The binder, a 126-residue nanobody, covered a surface of strands, loops and a neighbouring helical stretch on an NTR domain-containing protein from Engystomops pustulosus. Structures and effects on binding were all predicted computationally, not measured.

Target sequence: MCKNCHPAEIQCRVFYGGPDKSILISTLCSGAVCQCAEGSCPTRRRSVDLKEDRRQFACYSPRVVFGYRVTVVDTRKEEAFTVYTVHINEVLQKHADEKIRAGETRYFYQRSSCKMQLSNNKEYLIMGQDGQTKDQEGRMRYLLESNSWVEELAGPQVCKATRNRNACNEMTNFIDDYREHGCKV

Starting nanobody: EVQLLESGGGLVQAGDSLRLSCAASGRTSSILATGWFRQAPGKEREFVAAISVVGGRTYYADSVKGRFTISRDNAKNTVYLQMNSLKPEDTAIYYCAASTTAYLDEIKPEDYYQYWGQGTQVTVSS

Computed backbone of the complex, before any changes:
């Protein structure tokens, strides 16, 4: 599984502590410098056909350190990354990003080699483990990877259809319960 | 648990202006968009204008564009519809509506909105 990050074979860069630096992500390989592994790529889920358990992911696999409802407002490429600019619609859980509030903007980074694409003007549930890296101004940097939950939420038109009623109810019930109780039962 | 209360309706002459207000109470922090709809006698209810918290984006029906302006006062949890150059065709019951979603491409249909006010009458005489 592990590969040496040789310039001729694999070149991976991620942000490291600031916009002027390239970050080498060390993979699970002992002694390897980095690997742009496909296992580091996020996947996009959809509420209407979700087969995974949201609560299990958020609370027990291991507990996520943030959970936001967001709208993607812009998408651009910056060298090795696709960068999503998001509007924070609701903060369900937070930890390291202490000052985050609904209405604010955040930036989510994805390796450009990953196939996932988020669509502008759509609403997503994002929950994850990463969120401890800050830039020089103390602003949080969010890296989307395989341990990120990225779910396209169902909109009102989709939820009108009878075939989607159960999925939309489960989506709404999770978000409402998580807002009120977090991981407590 | 969002309540919406419209005000500012009334009887005016063609060419006059009116400003409608939609005051929100309850869980107002959950509101991500506010819209205005209207229903004339014998017609289906139609979209007039909407404003989203996402970038303050505004949306208008073609029939009112350039004459109506939607705006929001965040401190008062109130959305306004400034209606200028009123015409007899603008006569209708005007409804305020609120949504807890920010799926912006679908903001004009009525089912985007979960909460509705009681409506306020606007009558424009010739």

Residues are numbered sequentially along each chain, not by an antibody scheme. Each variant was built on and compared with the parent, the best design up to that point.

## Variant 1: P109D

For this binder, P109D was predicted to hinder binding. The CDR3 proline had only grazed target Q157, whereas aspartate hydrogen-bonded to it. Binder D105 lost its packing against target N121, however, which may have outweighed the new bond.

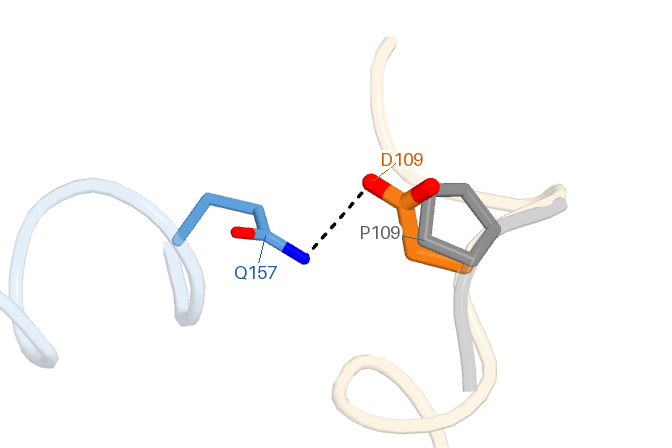
P109D beside target Q157, with the old side chain gray, the new one orange and target residues blue. Throughout, dashed lines are the polar contacts of just the one model drawn; only those that persist from model to model count as bonds in the text.

## Variant 2: G55L

The modelled interface after G55L was plausibly more stable. Glycine in CDR2 had made no lasting contact, while leucine rested against target V73, probably burying nonpolar surface. Binder Y103 also gained a hydrogen bond to target E152, and binder P109 settled against target Q157. This variant became the parent.

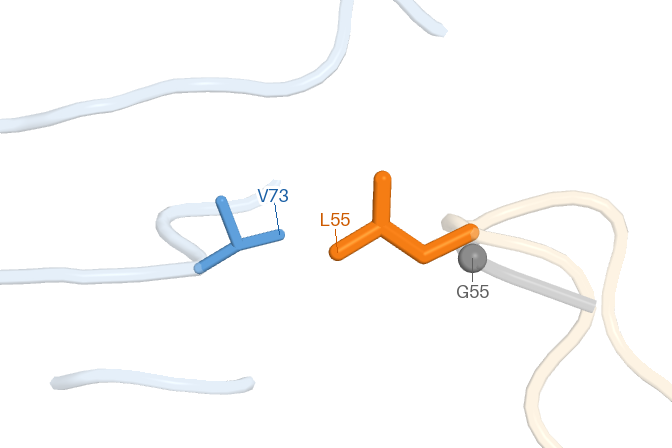
G55L beside target V73.

## Variant 3: L104Q

The predicted affinity with L104Q trailed the parent's by a wide margin. The CDR3 leucine had lain against target T71 and N121, with a backbone-to-backbone hydrogen bond to the latter. The variant could not be placed reliably, suggesting that a polar amide substituted poorly for that packing.

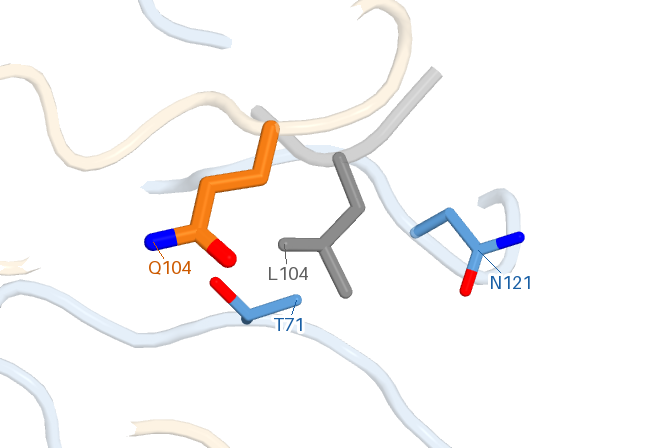
L104Q, overlaid on the parent's pose, with target T71 and N121.

## Variant 4: V54I

Relative to the parent, V54I made a much poorer predicted binder. The CDR2 valine had nestled against target T71 and H87, but isoleucine yielded no dependable binding pose. Space for its extra carbon may have been limited.

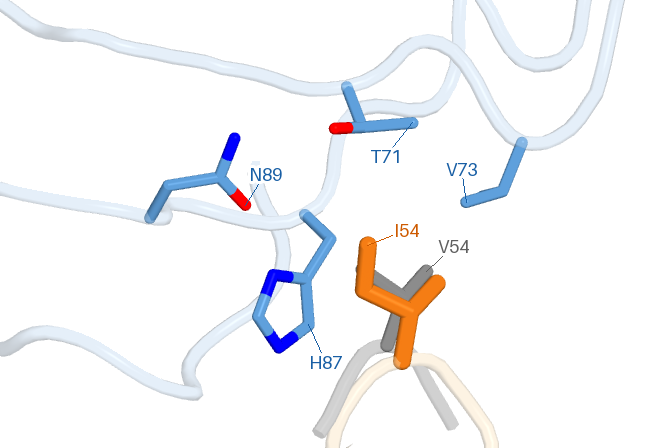
V54I with target T71, V73, H87 and N89.

## Variant 5: L32I+V54I

L32I+V54I was predicted to hinder binding severely. In the parent, CDR1 residue L32 touched target N89, and binder V54 touched target T71 and H87. The variant's position on the target was uncertain. Because V54I alone had done the same, the effect of L32I could not be separated.

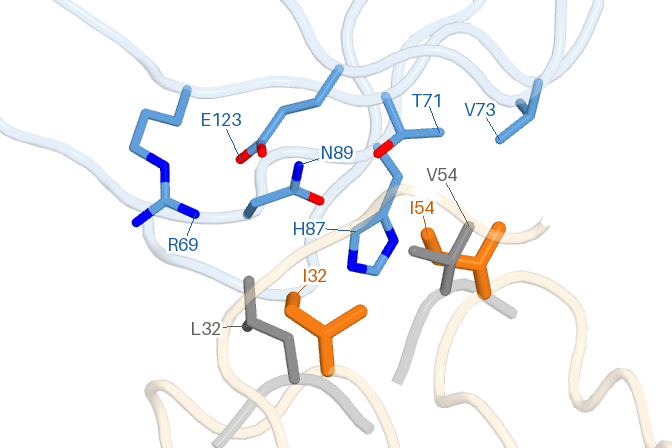
L32I+V54I among target residues including T71, H87 and N89.

## Variant 6: T101K

After T101K, the modelled interface was plausibly far less stable. The CDR3 threonine had hydrogen-bonded to target E123 and leaned on target P156. Lysine merely brushed target R69 and P156 and, despite its charge, formed no salt bridge with E123. The binder's Y103 bond to target E152 and its P109 packing against target Q157 also disappeared.

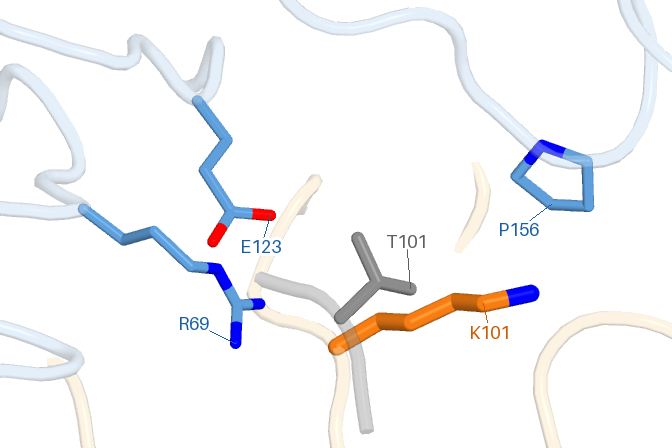
T101K with target R69, E123 and P156.

## Variant 7: L32I

The affinity expected with L32I alone fell far below the parent's. Leucine's contact with target N89 gave way to a complex with no reliable pose. As the two residues are isomers, shape was the likely cause: isoleucine branches closer to the backbone.

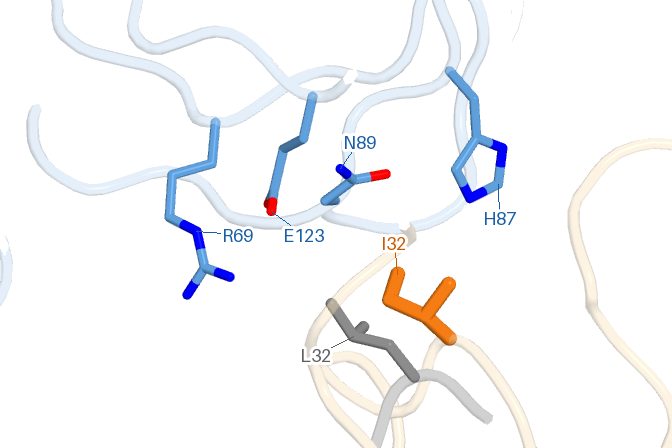
L32I with target R69, H87, N89 and E123.

## Variant 8: Q114T

Q114T gave a predicted binder roughly equivalent to the parent. The CDR3 glutamine had only skimmed target P156, and threonine made no persistent contact, so little was apparently at stake. The edit was not kept.

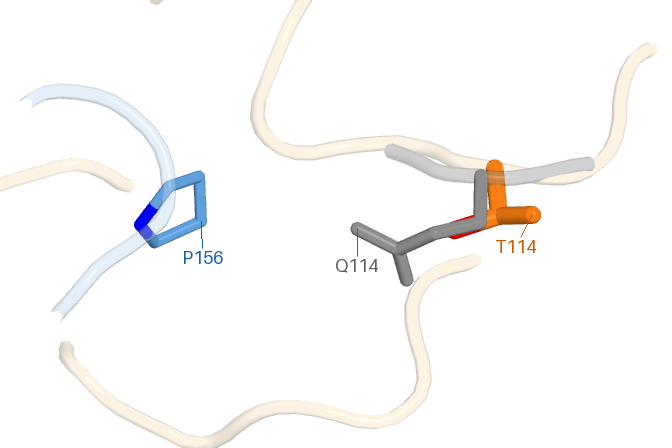
Q114T near target P156.

## Variant 9: T101R

T101R was predicted to help binding. In place of threonine's hydrogen bond to target E123 and contact with P156, arginine formed a salt bridge with E123 and a hydrogen bond to the target's A154 backbone. These apparently outweighed the like charge of nearby target R69 and the loss of binder V53's backbone bond to target H87. Given the lysine result, the broad, hydrogen-bonding guanidinium group probably mattered more than charge alone. This variant became the parent.

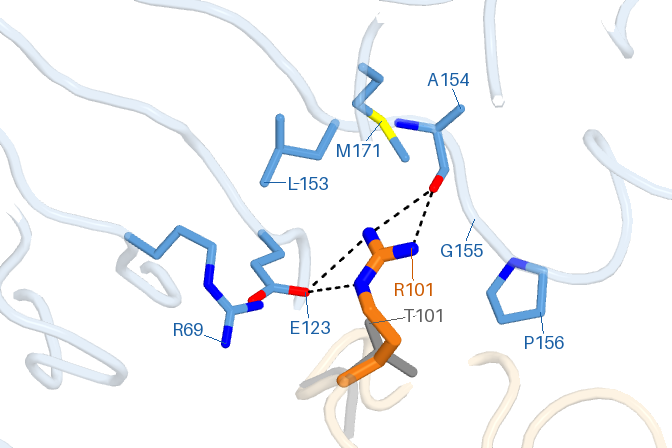
T101R among target residues including R69, E123, A154 and P156.

## Variant 10: P109D

With P109D on the current parent, the modelled interface was plausibly about as stable as before. Proline's packing against target Q157 was exchanged for a hydrogen bond, while binder D105 lost its bond to target N121. The contacts did not explain why this edit had cost more earlier. The parent was retained.

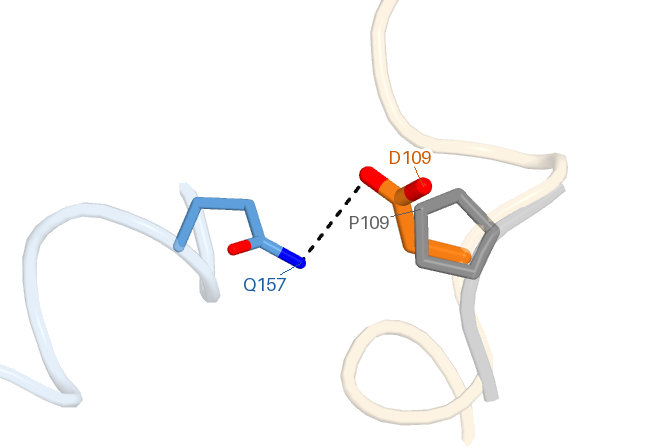
P109D on the later parent, beside target Q157.

## Variant 11: Y103N+D111E

The predicted affinity conferred by Y103N+D111E, both in CDR3, exceeded the parent's. Tyrosine had lain across target K122, E123 and G155 and hydrogen-bonded to E152. The smaller asparagine instead bonded to the target's L153 backbone. Glutamate kept aspartate's packing and salt bridge with target K160 but not its hydrogen bond to Q157.

Binder R101 also gained contact with target P156, perhaps reflecting a closer loop fit. Neither edit was tested alone, so neither could take the credit, and both were carried forward.

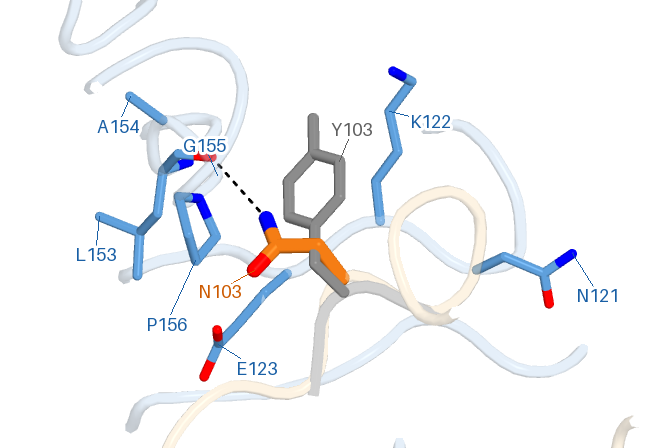
Y103N among target residues including K122, E123, L153 and G155.

## Variant 12: Y112G

Against this parent, Y112G produced a much weaker binder in the prediction. The CDR3 tyrosine had rested on target P156, which glycine scarcely reached. Aromatic rings pair well with proline, and glycine may also have loosened the loop.

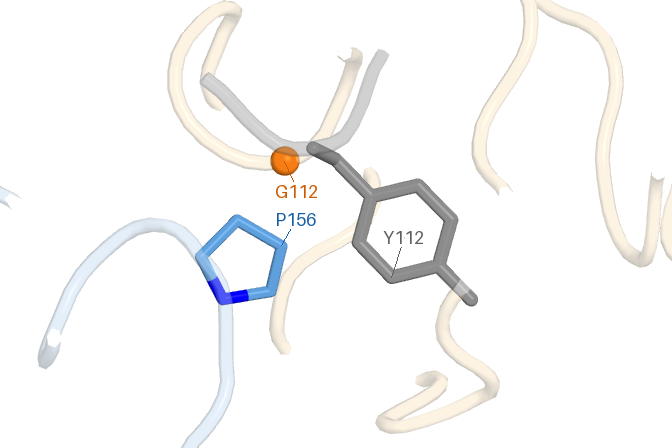
Y112G beside target P156.

## Variant 13: L104Y

L104Y was expected to hinder binding greatly. Tyrosine preserved leucine's contact with target T71 and the backbone bond to N121, but no longer packed against N121. The pose shifted, and binder V54 and L55 lost contact with target T71 and V73, respectively. The ring was probably too bulky for the site.

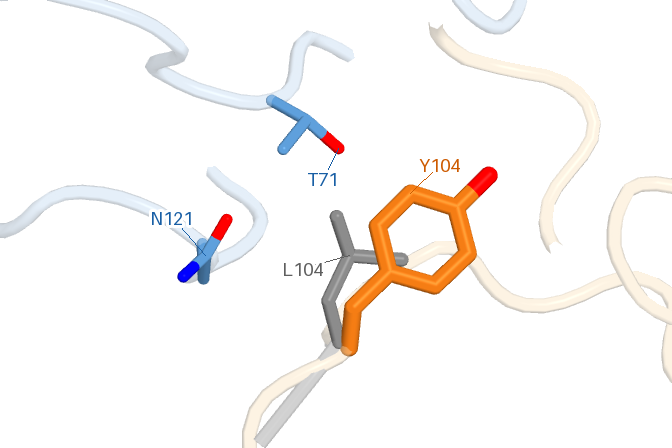
L104Y with target T71 and N121.

## Variant 14: A102K

The computed interface after A102K was plausibly much less stable. The CDR3 alanine had hydrogen-bonded through its backbone to target T71 and E123, whereas the lysine variant had no trustworthy pose. So close a backbone approach probably left little room for a long, charged side chain.

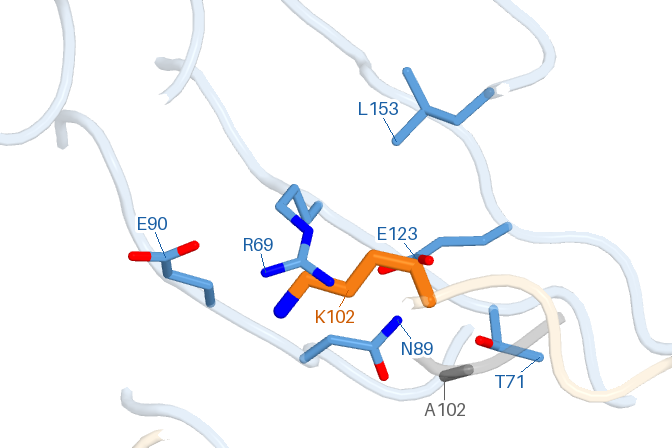
A102K, overlaid on the parent's pose, among target residues including R69, T71 and E123.

## Variant 15: V54I+R57G

The affinity predicted for V54I+R57G lagged far behind the parent's. Isoleucine this time retained valine's contacts with target T71 and H87, but glycine gave up the CDR2 arginine's hydrogen bond to target N121. A new salt bridge between binder D105 and target K122 evidently did not compensate. Since V54I had been damaging in an earlier parent, the loss could not be assigned to R57G alone.

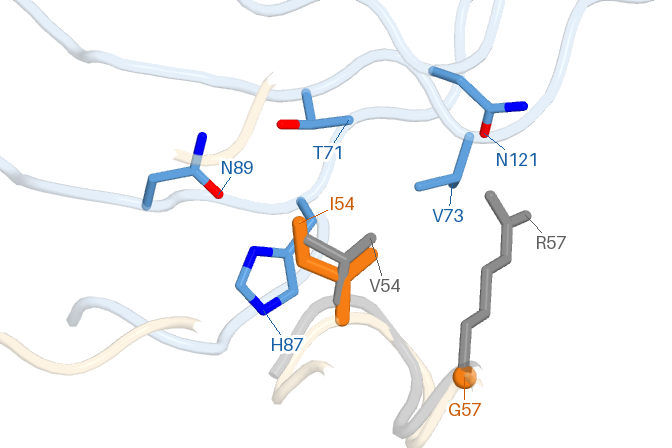
V54I+R57G among target residues including T71, H87 and N121.

## Variant 16: L104A

Relative to the parent, L104A made a far poorer predicted binder. Alanine lost leucine's packing against target T71 and its backbone bond to N121, which it now hardly reached. Binder R57 also lost its bond to target N121, and binder A102 its backbone bond to target E123. With smaller, larger and more polar replacements all unfavorable, leucine appeared to supply a fit that supported neighbouring contacts.

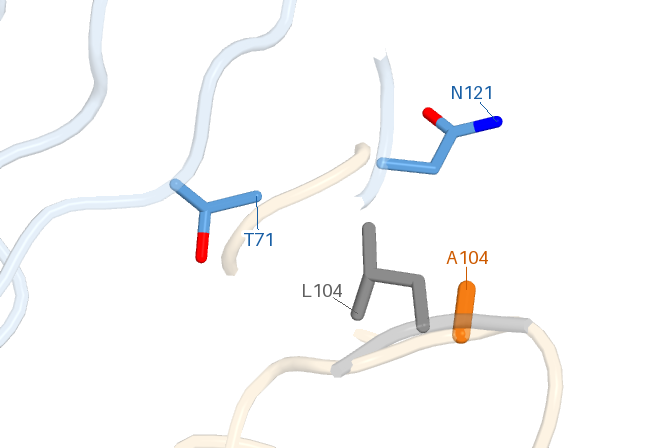
L104A with target T71 and N121.

## Preferences of the target surface

The best design was variant 11, G55L+T101R+Y103N+D111E, which was predicted to bind far better than the starting nanobody through a confidently modelled interface.

Final nanobody: EVQLLESGGGLVQAGDSLRLSCAASGRTSSILATGWFRQAPGKEREFVAAISVVLGRTYYADSVKGRFTISRDNAKNTVYLQMNSLKPEDTAIYYCAASTRANLDEIKPEEYYQYWGQGTQVTVSS

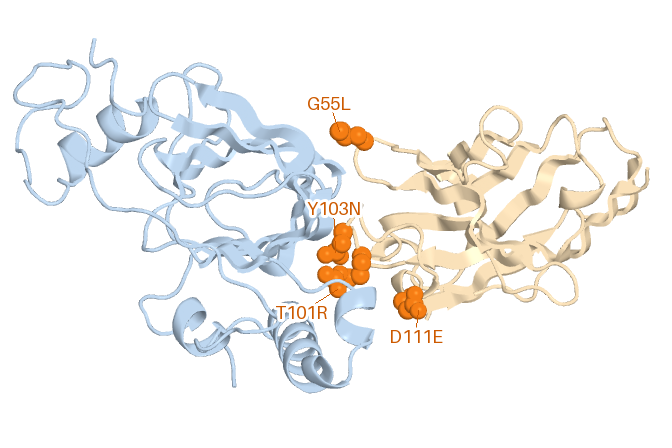
The final complex, with the target pale blue, the binder pale orange and side chains differing from the start as orange spheres.

Along the target's strands, the predictions favored closely fitted aliphatic side chains on the binder: L32 against N89, V54 against T71 and H87, L55 against V73, and L104 against T71 and N121. They also favored a small residue at binder position 102, whose backbone bonded to target T71 and E123, and arginine at 101 to engage target E123 and the A154 backbone.

Toward the helical stretch, they favored the binder's aromatic Y112 on target P156. Binder N103 at the target's L153 backbone and binder E111 at target K160 were supported only as a pair. An equivalent result at position 114 suggested some freedom there, while aspartate at 109 offered no gain.

The predictions argued against isoleucine at binder positions 32 and 54, lysine at 101 or 102, removing the ring at 112, and departing from leucine's size or nonpolar character at 104.